Engineer: The target is ribosomal silencing factor RsfS from Bacillota: MGAGDGLVCGKAARRARSDHETNTDKQRHGGIQLNETIKQKALGVCEVLYNKKALDIVAIHVADKTIVADWFIICSGRAVQQVKSLADEVDHKAEELGLTLRRSEGYGEGKWVVLDFADILVHIFYPDERKYYNMERLWDEDDSAIRYSLLREEEEREAARLKKEQGAKE

The starting minibinder is: NPDFDEFAKRLKKKLRAEFRANGAVTLDAIYAAAEETAKEMPQIKEQGYFYPATTMEGIKLAQEVDKEEKQ

Folding the sequences together gives this model.
């Protein structure tokens, strides 16, 4: 049983080929610029996390603040097992998103997992650790972060409203 | 935590040396420096401050070094 910090490496993290980038015209959330490939990949990670029920997903553009990455993505899982499951799912979907996992940290404890995709660092927290470290205070000083969970929740609410106005039967 | 404070002090010294040698501190350099510092201070691993906490402290300290060296 892979209980250590190397569990991610057994999940096809060594796939050598990412997809050719082909999705420049994919439209998400009614306002995303279609020509930003790294941003599109970051939002793709956010969608994977959202579909896997991560909490409070935030994407911070950090390219003008540090050279270590272009985006930090931060989210929470409700329990240690969910934190690990979220990390597994992001790694599983990475090739489809054109991302290669270079390194992971913290998987064994499941309290704070970092997935290093070079241009994108994904942070998956147990809630106590997220509150304690408070990365947004340091990295989102200009309050420009994408609050992905809020955007998706609003989109779902609006879709439900429009369906109700059309008289759809359920 | 005094042990983590000492860890951070040693790490920052290594990152400053890296900046002065190369003009910048990369994430790979941060990984290497954090691992080296943790080997010097095995009590950090025993207290659970390994990997994500040490890496993120290194990223924060590298930003501080960059600001300080450009003044």

Analyst: All structures and binding outcomes here are computed predictions, not measurements.

Engineer: The first round is Q63M. In binder helix 4, Q63 hydrogen-bonds to the backbone of target K65 and rests against target W139. What's the verdict?

Analyst: Neutral for predicted binding, so the start remains the incumbent. Methionine gives up the hydrogen bond and lies against target L138 and W139, while binder M56 loses target H123 and binder I59 loses W139. The gains and losses probably cancel.

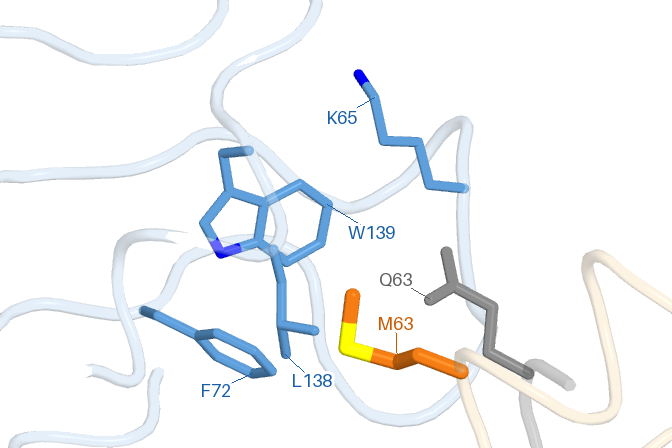
Q63M near target K65, L138 and W139, with the old side chain gray, the new one orange and target residues blue. The close-ups each come from a single predicted structure, whose polar contacts are dashed; a bond that most other predictions lack is treated as absent in the text.

Engineer: Binder A24, in a loop, only grazes target I67. Does A24M weaken the interaction?

Analyst: Yes, it is predicted to weaken it. The variant has no reliable placement on the target, so crowding by the longer side chain is only a guess.

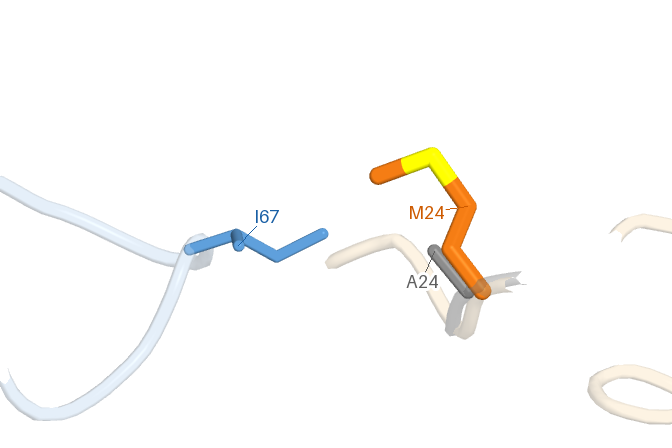
A24M overlaid on the incumbent's pose, beside target I67.

Engineer: Binder P52, in helix 4, sits against target E105, W112 and V114. Is P52K worth making?

Analyst: Probably not; binding is predicted to fall sharply, and no dependable pose emerges. A long, charged lysine likely fits poorly against the nonpolar W112 and V114, even with E105 nearby.

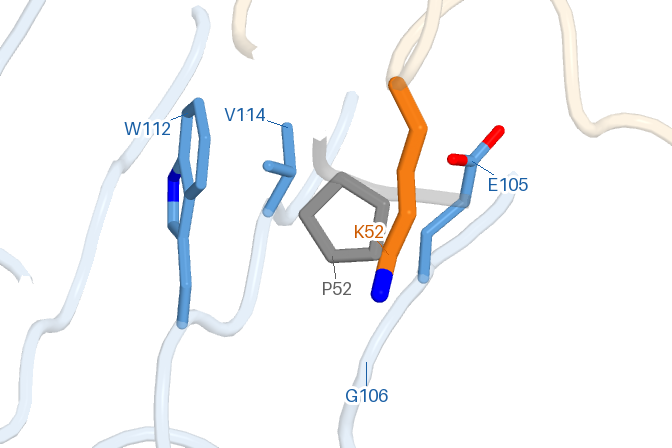
P52K with target E105, G106, W112 and V114.

Engineer: Binder F50 is a loop residue with no consistent target contact. Does F50S make this a better binder?

Analyst: Yes, in the predictions it does, and F50S joins the incumbent. Serine just brushes target W112 and Y133, too lightly to explain the gain. Removing a bulky ring may help the neighboring helix settle.

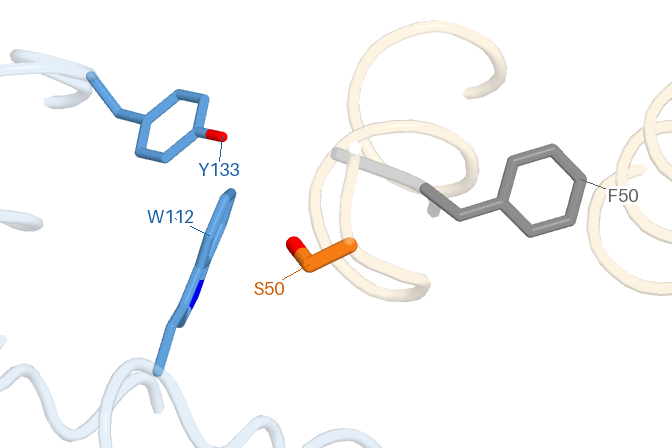
F50S beside target W112 and Y133.

Engineer: In binder helix 2, Y31 lies against target R103 and E105 and hydrogen-bonds to target D116. Does Y31K compromise binding relative to the incumbent?

Analyst: Yes, predicted binding suffers badly, and the binder's placement becomes uncertain. Lysine might seem suited to two acidic neighbors, but the site probably favors tyrosine's flat ring for packing and its hydroxyl for reaching D116.

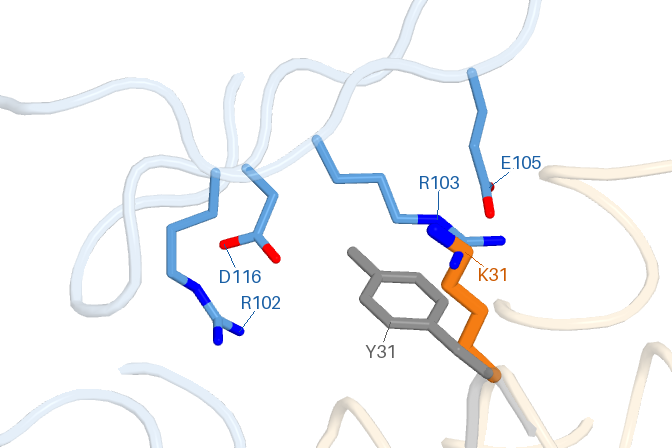
Y31K overlaid on the incumbent's pose, with target R103, E105 and D116.

Engineer: Binder L27, also in helix 2, nestles against target V68 and L121. Is L27R a gain, a loss or neutral?

Analyst: A large predicted loss, with no trustworthy pose. Burying a charge against two hydrophobic side chains is costly, which is the likely trouble.

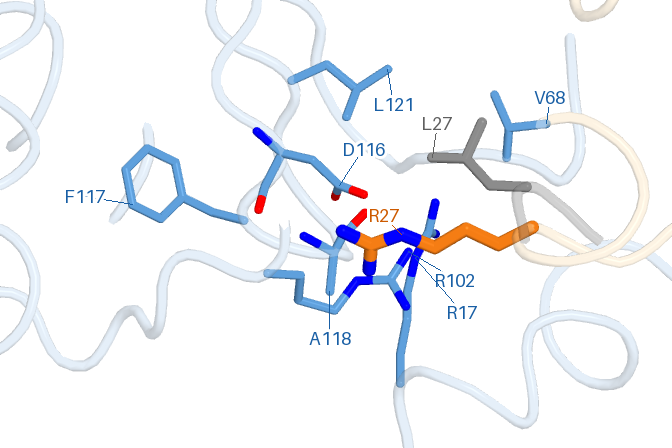
L27R overlaid on the incumbent's pose, with target V68, R102, D116 and L121.

Engineer: In the incumbent, P52 touches target E105, G106, W112 and V114, while binder K67, farther along helix 4, has no lasting contact. Your verdict on P52A+K67E?

Analyst: Detrimental, as modelled. Alanine keeps only W112, the binder shifts, and its T55 loses a hydrogen bond to target E105. Binder E67 still makes no regular contact. Lost proline packing is the likelier cause, though the two edits aren't separated.

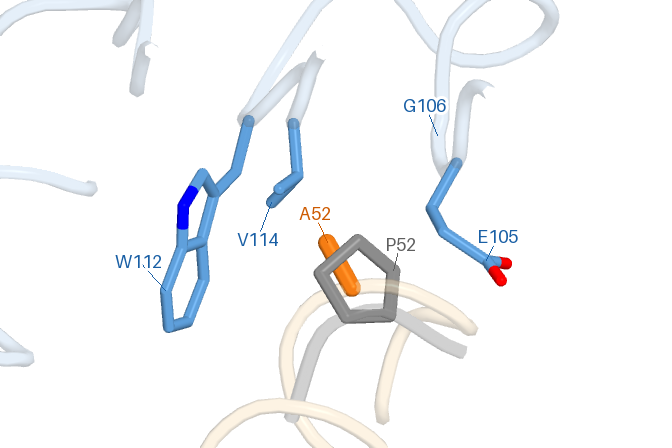
P52A with target E105, G106, W112 and V114.

Engineer: Binder A53, in helix 4, leans on target Y133. Does A53E weaken the interaction?

Analyst: Yes, the computed interaction weakens. Yet glutamate touches target W112 and Y133 and hydrogen-bonds to Y133, and binder Y31 adds packing against target D116. Those contacts don't explain the decline. Stripping water from a carboxylate beside aromatic rings may cost more than the new bond returns.

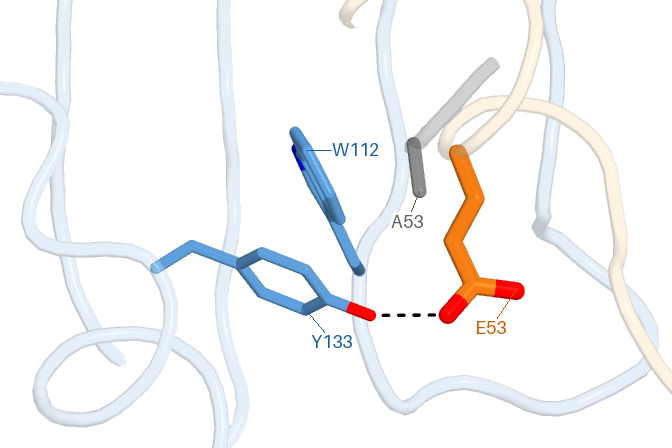
A53E beside target W112 and Y133.

Engineer: Binder N22, in helix 1, has no stable target contact, and I59, in helix 4, meets target V68 and W139. Is N22D+I59L worth it?

Analyst: Probably not; a steep drop in binding is predicted, with no settled pose. Leucine's different branching may fit poorly, or the new aspartate may disturb helix 1. This round can't tell which edit is responsible.

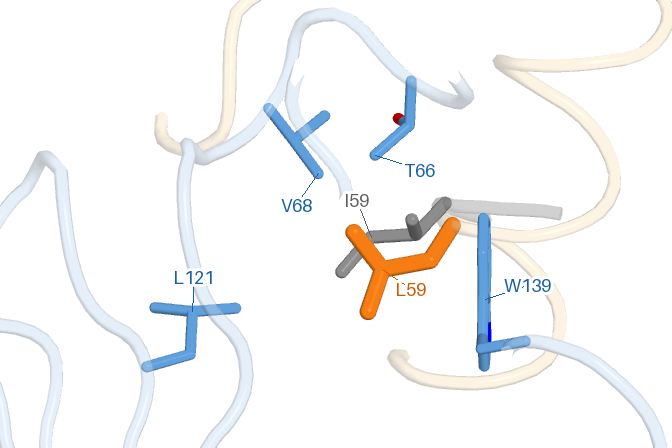
I59L with target T66, V68, L121 and W139.

Engineer: Binder Y51, in helix 4, rests on target E105. Does Y51A make a better binder?

Analyst: Yes, a far better one by prediction, so the incumbent now carries F50S+Y51A. Alanine still touches E105, so the contacts don't account for the gain. Perhaps the ring hinders a close approach, or alanine steadies the helix, a conformation it strongly favors.

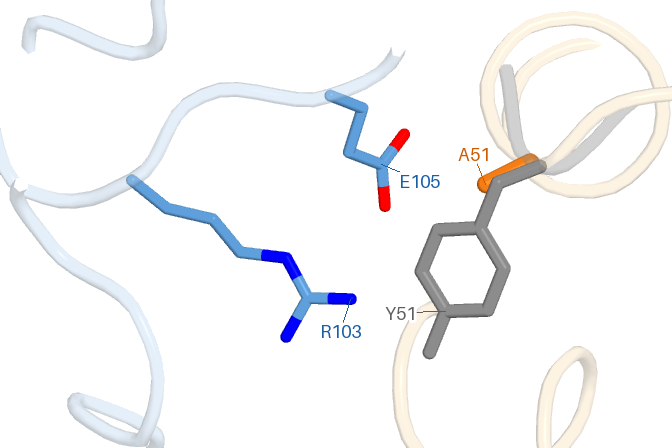
Y51A beside target R103 and E105.

Engineer: Binder P52 still contacts target E105, G106, W112 and V114. Does P52G compromise binding relative to this incumbent?

Analyst: Yes, severely, according to the predictions. Glycine only skims W112 and V114, and the pose moves. Binder L27 loses target V68, binder M56 loses target H123, and binder T55 no longer hydrogen-bonds to E105. Proline's ring and rigid backbone probably help seat the wider interface.

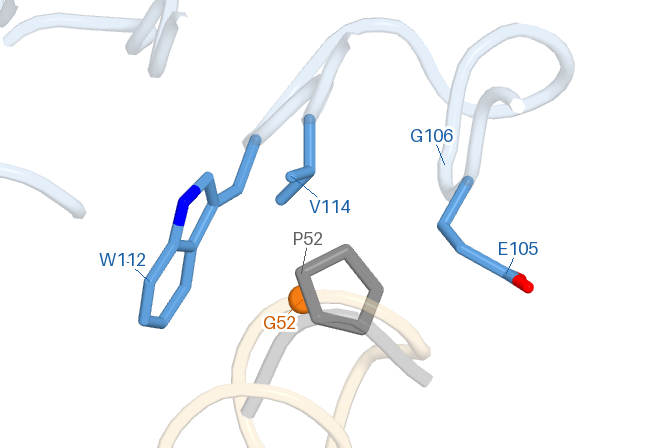
P52G with target E105, G106, W112 and V114.

Engineer: In binder helix 4, M56 touches target F72, W112, H123 and M135, and Q63 hydrogen-bonds to the backbone of target K65. How would you label M56W+Q63I: gain, loss or neutral?

Analyst: A large predicted gain, and both edits enter the incumbent. Tryptophan keeps F72, W112 and M135, drops H123 and adds target L138 and W139. Isoleucine trades the hydrogen bond for packing against target T66, and binder I59 loses W139. The broad indole plausibly fills this hydrophobic patch more fully, but neither edit appears alone, so the credit belongs to the pair.

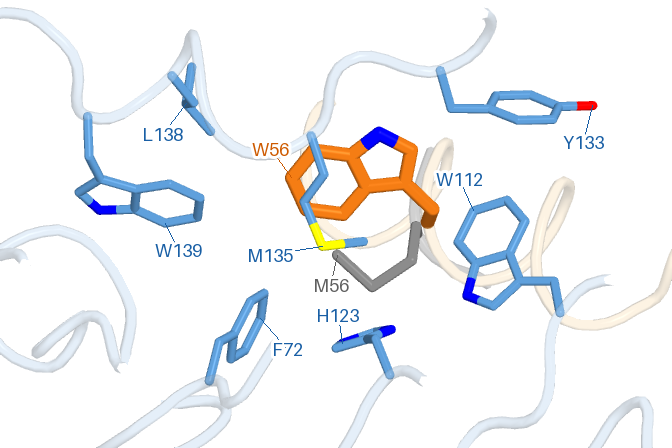
M56W among target F72, W112, M135, L138 and W139.

Engineer: Binder Y31 engages target R103, E105 and D116, and binder P52 meets target E105, G106, W112 and V114. Verdict on Y31Q+P52W?

Analyst: Strongly detrimental to predicted binding, and the complex has no convincing arrangement. Glutamine removes an aromatic face, while tryptophan puts bulk in what seems a tight spot. Either could be enough.

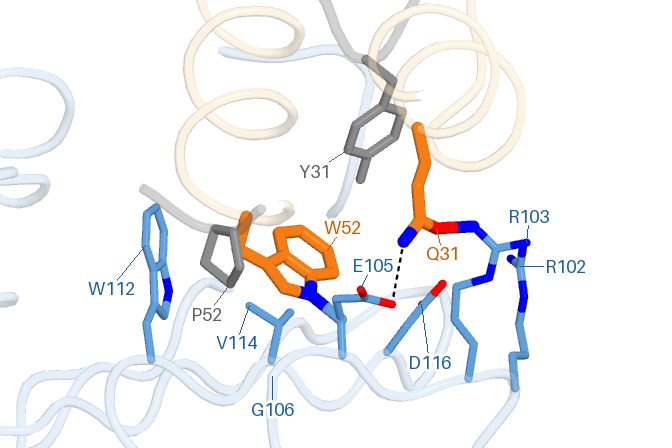
Y31Q+P52W with target R103, E105, W112, V114 and D116.

Engineer: Take Y31Q alone, replacing the tyrosine that lies on target R103 and E105 and bonds to D116. Does it weaken the interaction?

Analyst: Yes, it is expected to weaken it greatly, again with no reliable pose, even with binder P52 intact. Glutamine can hydrogen-bond, but like lysine it lacks the ring, which suggests that tyrosine's shape and reach matter.

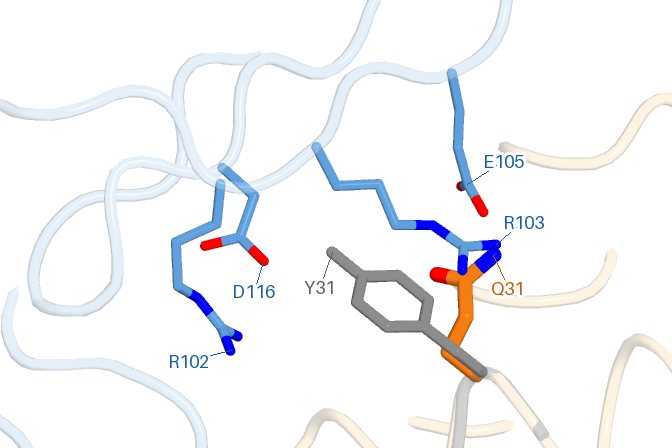
Y31Q overlaid on the incumbent's pose, with target R103, E105 and D116.

Engineer: In binder helix 2, L27 contacts target V68 and L121, and I30 just reaches V68. Does L27H+I30M compromise binding against the incumbent?

Analyst: Yes, modelled binding falls a long way. Histidine hydrogen-bonds to target D116 and the V68 backbone and touches target V68 and A118, but loses L121. Methionine settles against V68. Target E105 gains packing from binder T55 and loses it from binder Y31. The new polar bonds may not repay the loss of leucine's hydrophobic fit, consistent with L27R, though I30M could contribute.

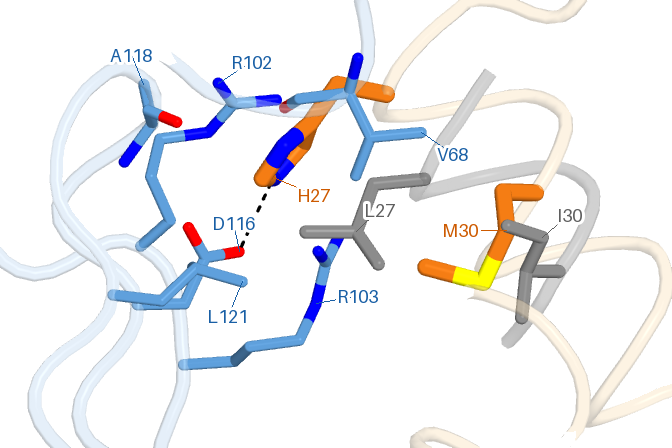
L27H+I30M with target V68, D116, A118 and L121.

Engineer: Consider P52Y, at the binder proline lying against target E105, G106, W112 and V114. Worth it?

Analyst: Probably not; predicted binding drops steeply, and the binder finds no clear placement. Tyrosine is likely too large. With smaller replacements also faring poorly, this site seems to suit proline's particular size and rigidity.

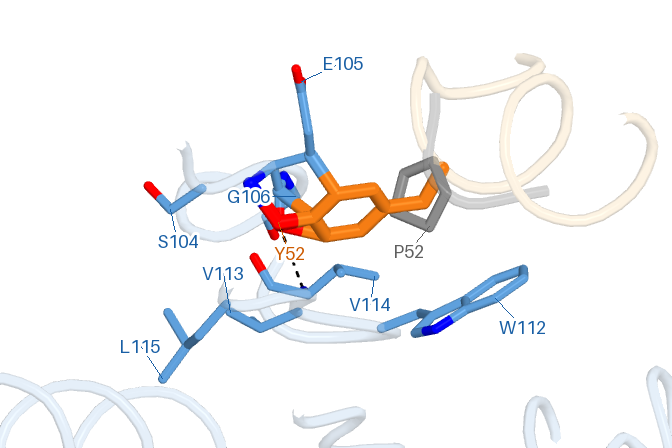
P52Y with target E105, G106, W112 and V114.

Engineer: Which design is best overall?

Analyst: The one carrying F50S+Y51A+M56W+Q63I. It is predicted to bind far better than the start, and its interface is modelled with confidence: NPDFDEFAKRLKKKLRAEFRANGAVTLDAIYAAAEETAKEMPQIKEQGYSAPATTWEGIKLAIEVDKEEKQ

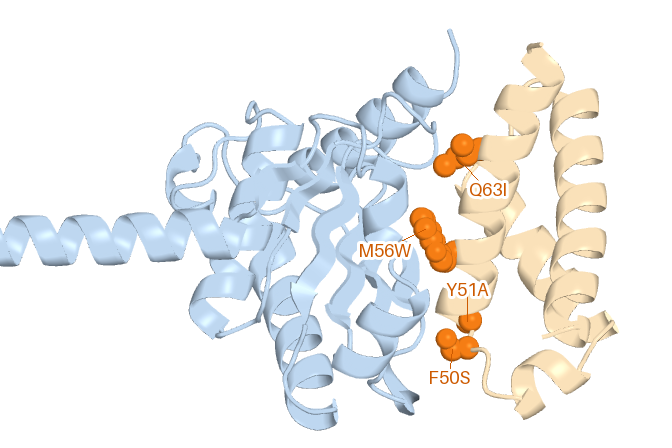
The final complex, with the target pale blue, the binder pale orange and side chains that differ from the start as orange spheres.

Engineer: So what does this target want from a binder?

Analyst: The predictions favor two helices sharing the interface. On binder helix 2, they favor a hydrophobic leucine at 27 against target V68 and L121, and tyrosine at 31, lying across target R103 and E105 while bonding to D116. Binder D28 and E35 form salt bridges with target R102 and R103 respectively, though no round tests them.

On helix 4, they favor proline at 52 against target G106, W112 and V114, with binder T55 hydrogen-bonding to target E105. Small side chains do best around that proline: serine at 50 and alanine at 51 and 53. Tryptophan at 56, spanning target F72, W112, M135, L138 and W139, is favored together with isoleucine at 63 against target T66. Isoleucine at 59 is the cautious choice, since its only replacement comes paired with another edit.

They disfavor charged residues at binder positions 27 and 53, loss of the ring at 31, and either shrinking or enlarging 52. Extra hydrogen bonds don't guarantee better predicted binding here, where a close fit to the target's nonpolar surface appears to count for more.